# Reshaping an antibody interface with PqqD

The starting design was an antibody Fv whose heavy-chain loops rested against helical and loop residues of the bacterial pyrroloquinoline quinone biosynthesis protein PqqD. All structures and binding outcomes here were computed, not measured.

Target sequence: MDPTPTGTTRTTSGTRPFVEVSGTDRPRLARHVRLAYSRTRQRPVLLHPETVVVLNGSGAEILKLCDGRHTVAEIMAELGTRYESVPDDQVRRFLARLVARRWVELADG

Starting design: VH: EVQLVQSGAEVKKPGSSVKVSCKASGYTFTDYNMHWVRQAPGQGLEWIGEIAPLFDNTKYNQKFKDRATLTVDKSTSTAYMELSSLRSEDTAVYYCARGGGPGYRGALAVWGQGTLVTVSS VL: DIQMTQSPSSVSASVGDRVTITCKASQSISNNLAWYQQKPGKSPKLLIYKGNNLASGVPSRFSDSGSGTDFTLTISSLQPEDFATYFCQQSYERPLTFGGGTKVEIK

Predicted structure:
């Protein structure tokens, strides 16, 4: 039996497996997803063709940096230039949830 | 002008809880951590913990971990510190203090006026 | 936890004197040190942060020197408004910890 310690299952195709987001991943919004500000709700929102998701402030700040060019490590560093403490666990879990839902995609770096 | 305005003095019985509020104004509430520090009469300063309002992330001094709860209400720009199972040793002035941002590295740039909490029978 | 030891616990001085207050950390904190001034019945006020950076509105007679474990707050020419208690604070790690304070009194 091959010992295949595949430490990461990346969700790039639309399934909902266990998702692990690493510091070298390069997240971006999925093709049909857009970050916007809703004046009616006075909140940032994530627009998907069939849904509108209201974001909290931390979600919006993270997703502004998800351009497919920044690694997660670089996103953490950029957030750290503005905020005193940035919880790595929470940021990675937030991104993992959006990857599982197909709203964020990962590129390996 | 940046201001932190705290709730009024409280007298509590041993074993009860107190919840102190800290209303922030003059800045973007989610940009800075809020810290809580206490000072017993004639004593030095003791850090209780901090909360990052944007992330709802808290860090506690281990001494208080089981009794202190830090929360925020972002819609009112208000931070709260709740301390449970009060003892006479908890008699102190409780301060909220805003961090200065990443460049301050945990230095406490702005302080509330303090809230005296007296714990007595 | 990092212990912060201030000395002296009090100092008697006259207007115009040079006053020095020392703060020693139980381990290296690099330059992650802040100084506060507290007058009776008032909240602490930030004087100096992250080594020798003066907070807004703080007079240049206040300075910090040192790095690692040993830090010194200097008031180059004491003014009447400087009679207060001074605290150092490390921010290298959590929990944030303060020195025991140094009371500067009029002689």

HC and LC mark the antibody's heavy and light chains, each numbered sequentially; residues without a chain label belong to the target.

In CDR-H1, HC D31 formed a salt bridge with target R82, while HC N33 hydrogen-bonded to E84 and S85. In CDR-H2, HC L54, HC F55 and HC N57 covered a surface that included target G57, S58, Y83, V86 and P87. From CDR-H3, HC P102 lay along target T81 through E84.

## Round 1: HC N57P

Proline replaced HC N57, which rested on target P87. Predicted affinity was flagged as sharply down, and the starting design remained the incumbent. The variant could not be placed reliably, perhaps because proline restricted the CDR-H2 backbone.

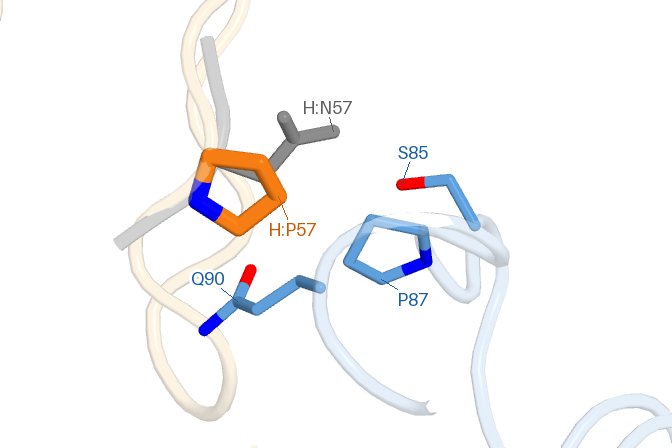
HC N57P near target S85, P87 and Q90, with the old side chain gray, the new one orange and target residues blue. Dashes in these pictures mark polar contacts in a single prediction; a bond that most other predictions lack is treated as absent in the text.

## Round 2: HC G99N

HC G99, which only grazed target E84, became asparagine. This binder was expected to bind far less avidly than the incumbent. No dependable pose emerged; the base of CDR-H3 may have lacked room for a side chain.

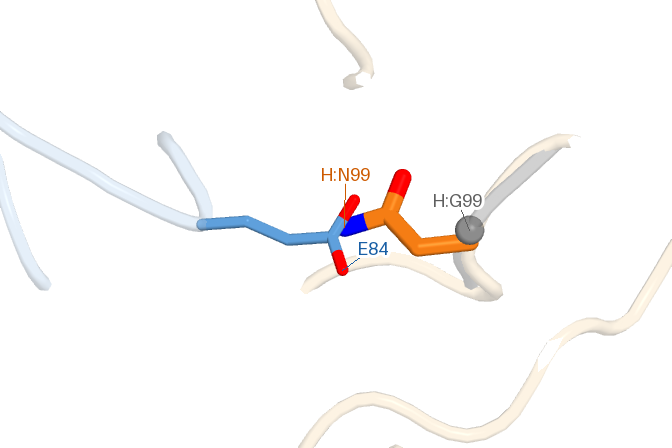
HC G99N, laid onto the earlier design's pose, near target E84.

## Round 3: HC F55L

Leucine replaced HC F55, which lay against target S58, Y83, V86 and P87 and made a backbone hydrogen bond to Q90. The modelled grip loosened greatly, and the binding position became uncertain. Leucine is also hydrophobic, so the ring's broad, flat shape probably mattered.

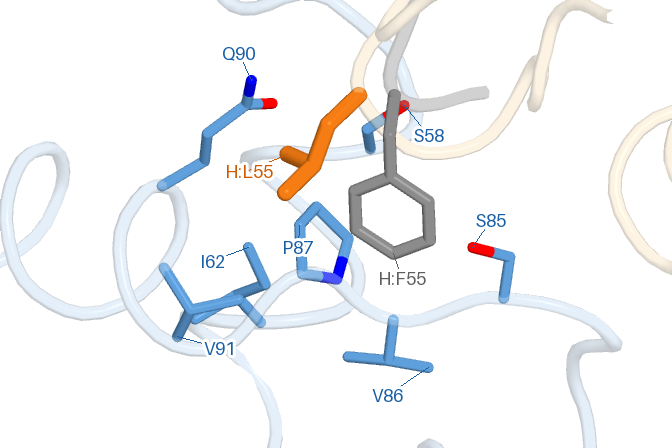
HC F55L among target S58, I62, V86, P87 and Q90.

## Round 4: HC G99R + HC G106D

Both glycines, each at the fringe of target E84, received charged side chains. Predicted affinity fell steeply. No convincing complex formed. Crowding of CDR-H3 was plausible, but neither change could be blamed individually.

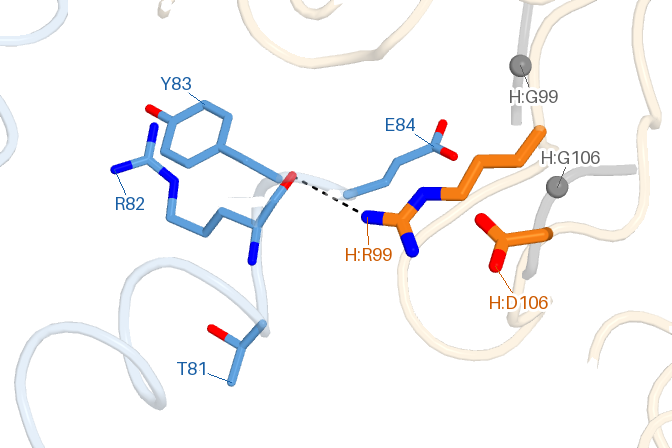
HC G99R + HC G106D beside target T81, R82, Y83 and E84.

## Round 5: HC G106H

Histidine replaced HC G106, which scarcely reached target E84. The variant was predicted to bind much less avidly than the incumbent. Its placement was unresolved, though a bulky ring may have disturbed the loop.

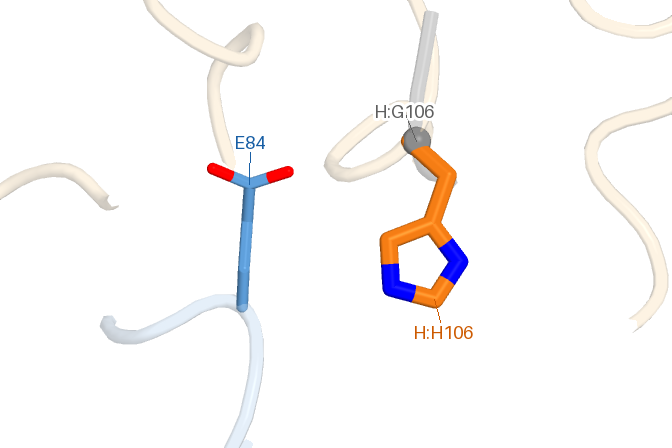
HC G106H, laid onto the earlier design's pose, near target E84.

## Round 6: HC N57S

HC N57, in contact with target P87, was shortened to serine. The computed grip tightened, and this variant became the incumbent. Serine still touched P87, while the salt bridge from HC D31 to target R82 disappeared. The contacts did not explain the gain; a smaller polar residue may simply have fitted more comfortably.

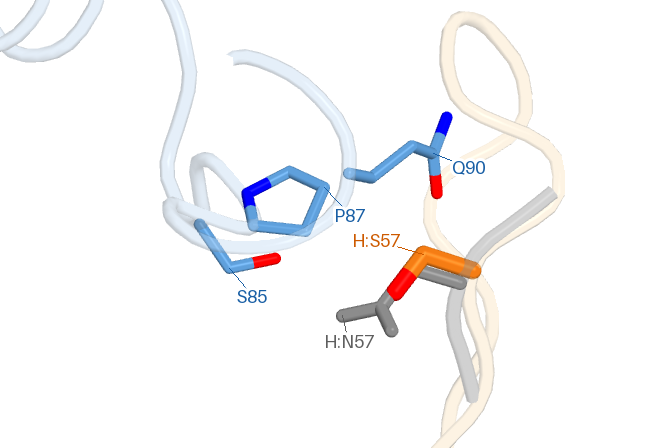
HC N57S near target S85, P87 and Q90.

## Round 7: HC L54F

Phenylalanine replaced HC L54, which in the incumbent touched target G57, S58, E61 and Y83. Predicted affinity went up, and the change was carried forward.

The ring met the same residues, probably covering them more fully: glycine leaves a helix surface exposed, and tyrosine offers an aromatic partner. Target E84 also gained a hydrogen bond from HC H35 and a salt bridge with LC R94, lost its backbone hydrogen bond with HC N33, and came near the similarly charged HC E50.

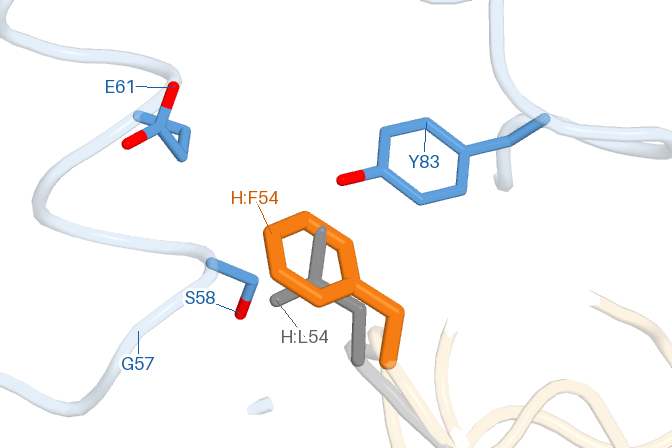
HC L54F against target G57, S58, E61 and Y83.

## Round 8: HC F54D + HC S57L

Aspartate replaced the ring lying on target G57, S58, E61 and Y83, and leucine replaced the serine on P87. This binder was expected to bind far less avidly than the incumbent. It had no trustworthy pose. An acid beside target E61 could have been repelled, although the larger leucine might also have contributed.

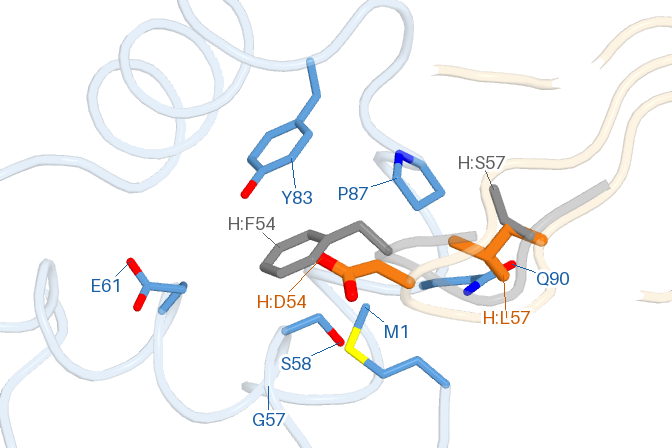
HC F54D + HC S57L, laid onto the earlier design's pose, near target G57, S58, E61, Y83 and P87.

## Round 9: HC D31I + HC Y104R

HC D31, whose salt bridge with target R82 had returned in the incumbent, became isoleucine. HC Y104, which had no consistent target contact, became arginine. The predicted grip tightened, and both changes joined the incumbent.

HC I31 made a backbone-to-backbone hydrogen bond with target E84, which HC R104 only brushed. E84 also gained backbone hydrogen bonds with HC N33 and HC G101 and contact with HC R105, while losing its links to HC H35 and LC R94. Better backbone pairing or a more positive charge around this glutamate could have helped, but neither change was tested alone.

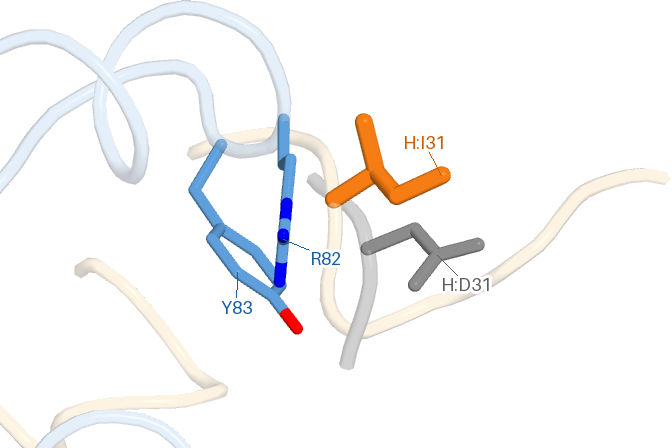
HC D31I near target R82 and Y83.

## Round 10: HC G99A

HC G99, still marginally touching target E84, gained a methyl group. Predicted affinity was flagged as far lower. Alanine likewise only skimmed E84, but HC G101 lost its hydrogen bond to that residue, and HC P102 left target T81 and R82. Even this small addition apparently displaced the loop.

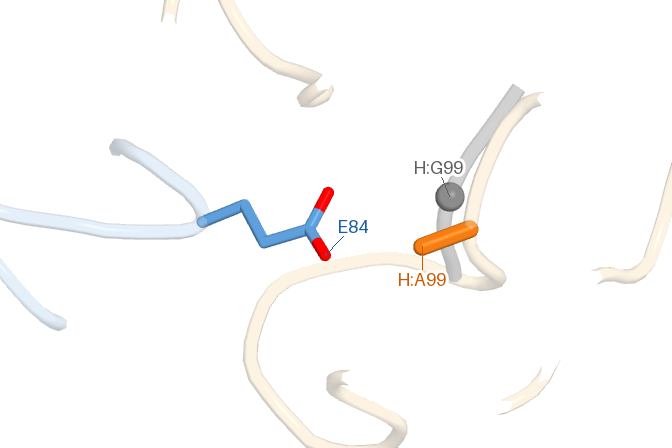
HC G99A near target E84.

## Round 11: HC G106S

Serine replaced HC G106 at the edge of target E84. The variant was expected to bind about as avidly as the incumbent, which stayed. Serine found no lasting contact, and HC R105 withdrew from target E84 and S85. A small side chain seemed tolerable here, and the arginine's packing dispensable.

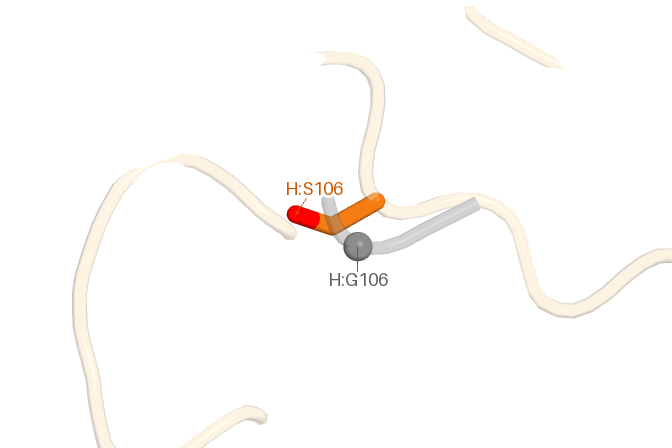
HC G106S, with no target residue close enough to be drawn.

## Round 12: HC F55L + HC P102H

These changes replaced the ring on target S58, Y83, V86 and P87 and the proline along T81 through E84. The modelled grip loosened greatly.

HC L55 now touched target P87, Q90 and V91, while HC H102 touched T81 and hydrogen-bonded to the G80 backbone. HC F54 left target G57 and met I62 and L79, suggesting a shifted, poorer fit. Since HC F55L had been damaging alone, the histidine's share was unclear.

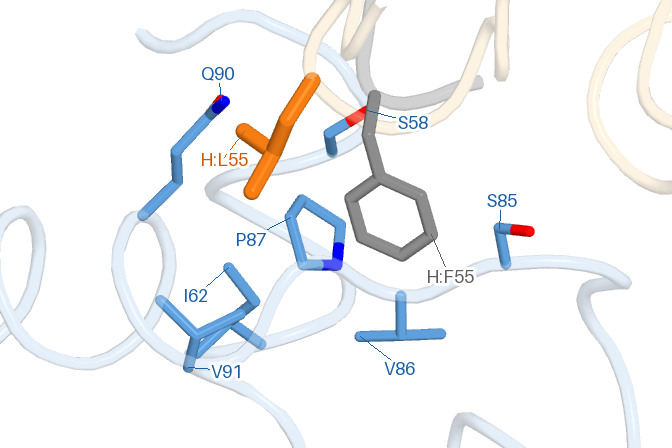
HC F55L among target S58, I62, P87, Q90 and V91.

## Round 13: HC F55L + HC G99A

The same ring, spanning target S58, Y83, V86 and P87, became leucine, and the glycine bordering E84 became alanine. Computed affinity dropped sharply. No reliable arrangement was found, consistent with the harm each change had done separately.

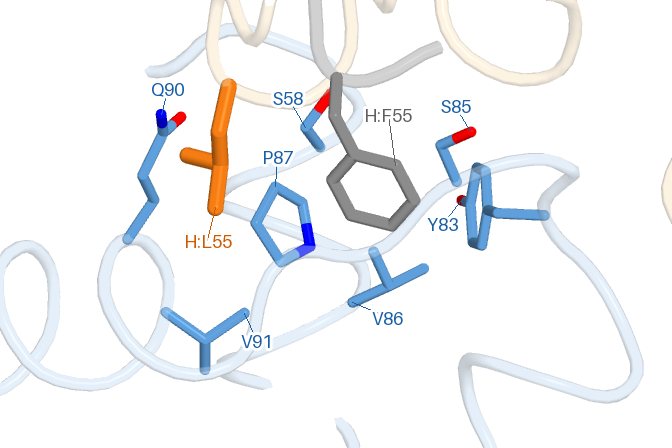
HC F55L near target S58, Y83, V86, P87 and Q90.

## Round 14: HC G101Y

Tyrosine replaced HC G101, which made a backbone hydrogen bond to target E84. This binder was predicted to bind less avidly than the incumbent. Tyrosine bonded instead to the target T81 backbone, and HC R105 to that of G80, but HC P102 lost T81, R82 and Y83. The new bonds apparently could not repay the lost close fit.

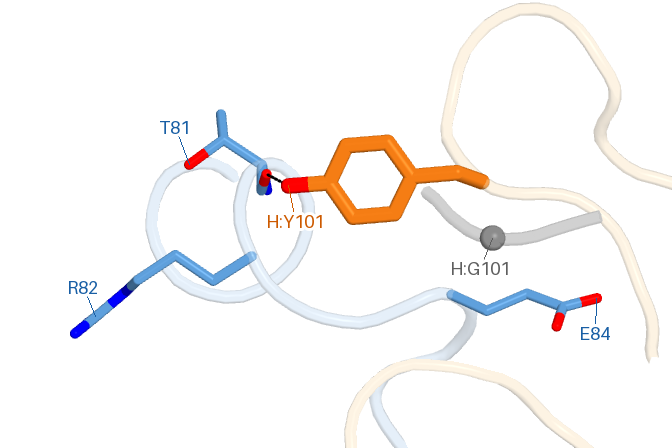
HC G101Y near target T81, R82 and E84.

## Round 15: HC N33Q

HC N33, which nestled against target E84 and hydrogen-bonded to it and S85, was lengthened to glutamine. The computed grip loosened. Glutamine kept the E84 contacts but touched S85 without a hydrogen bond. Its extra length probably spoiled that geometry, and new bonds from HC G100 to E84 and HC R105 to S85 did not compensate.

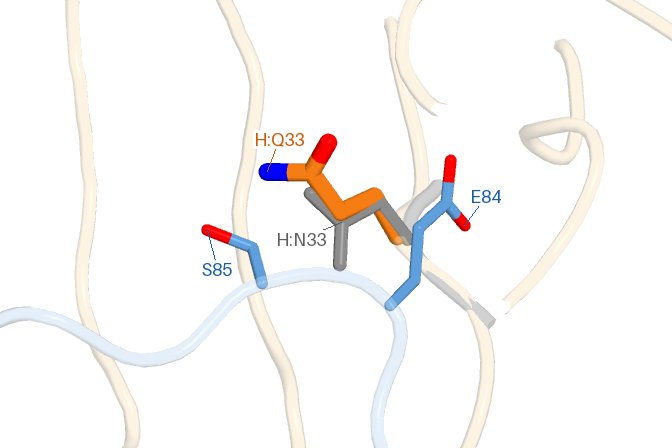
HC N33Q beside target E84 and S85.

## Round 16: HC R105T

Threonine replaced HC R105, which leaned on target E84 and S85. Predicted affinity was essentially flat, so the incumbent stayed. Threonine retained only the E84 contact, and HC E50 no longer sat near that glutamate. A long, positive side chain seemed unnecessary here.

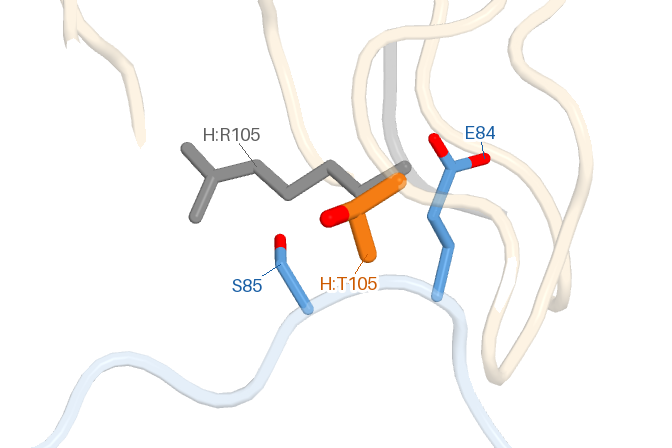
HC R105T beside target E84 and S85.

## Round 17: HC G101R

HC G101, with its backbone hydrogen bond to target E84, became arginine. The variant was expected to bind less avidly than the incumbent. Despite its complementary charge, arginine found no stable partner. HC R105 bonded to the E84 backbone but left S85, and HC P102 lost E84. Glycine's compactness or flexibility likely mattered more than charge.

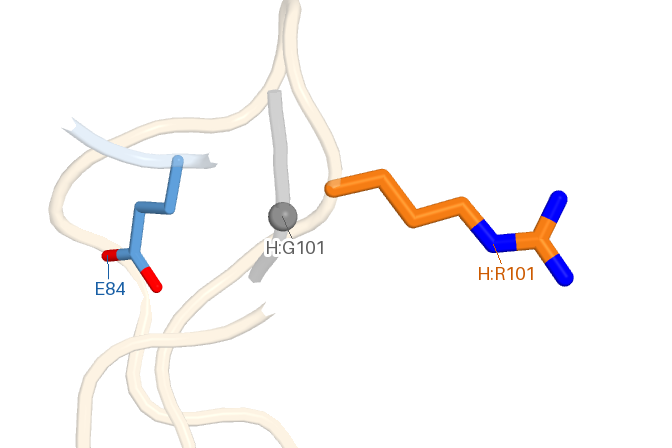
HC G101R near target E84.

## Round 18: HC F54M + HC G101N

Methionine replaced the ring on target G57, S58, E61 and Y83, and asparagine replaced the glycine bonded to E84. The predicted grip loosened.

HC M54 no longer reached target E61, HC N101 held no regular contact, and HC P102 lost R82, Y83 and E84, although HC H35 and HC R105 gained hydrogen bonds. The disturbed proline echoed the other HC G101 variants, but the two changes' effects could not be separated.

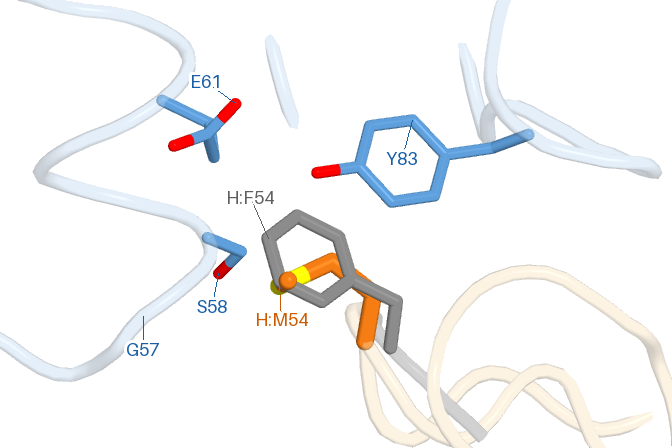
HC F54M against target G57, S58, E61 and Y83.

## The resulting design

The best design came from round 9 and carried HC D31I + HC L54F + HC N57S + HC Y104R. It was predicted to bind far better than the start, with a confidently modelled interface.

Final design: VH: EVQLVQSGAEVKKPGSSVKVSCKASGYTFTIYNMHWVRQAPGQGLEWIGEIAPFFDSTKYNQKFKDRATLTVDKSTSTAYMELSSLRSEDTAVYYCARGGGPGRRGALAVWGQGTLVTVSS VL: DIQMTQSPSSVSASVGDRVTITCKASQSISNNLAWYQQKPGKSPKLLIYKGNNLASGVPSRFSDSGSGTDFTLTISSLQPEDFATYFCQQSYERPLTFGGGTKVEIK

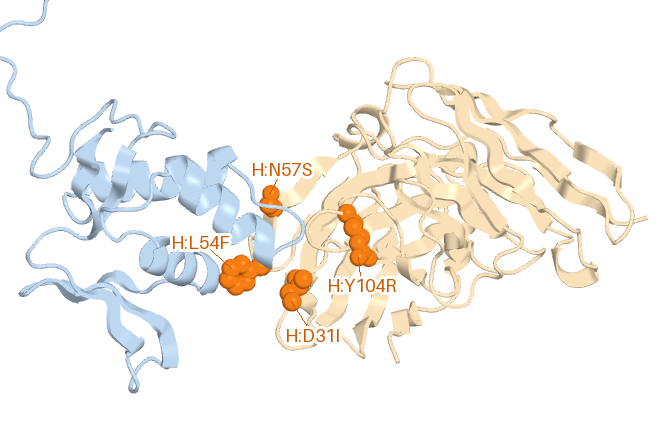
The whole final complex, with the target pale blue, the binder pale orange and side chains that differ from the start as orange spheres.

## What PqqD wants from a binder

The predictions favored aromatic rings at HC 54 and HC 55, covering the target surface from G57, S58 and E61 across Y83 to V86 and P87, with a small serine at HC 57 beside P87.

Around target E84, they favored close backbone contact: asparagine at HC 33, which also bonded to S85, and glycines at HC 99 and HC 101, which appeared to keep HC P102 seated along T81 through E84. Isoleucine at HC 31 and arginine at HC 104 were supported only as a pair. HC 105 tolerated threonine, and HC 106 serine.

The predictions argued against side chains at HC 99 or HC 101, histidine at HC 106, proline at HC 57, leucine at HC 55 and glutamine at HC 33. Extra hydrogen bonds were a poor trade when they came at the cost of the packing around HC P102.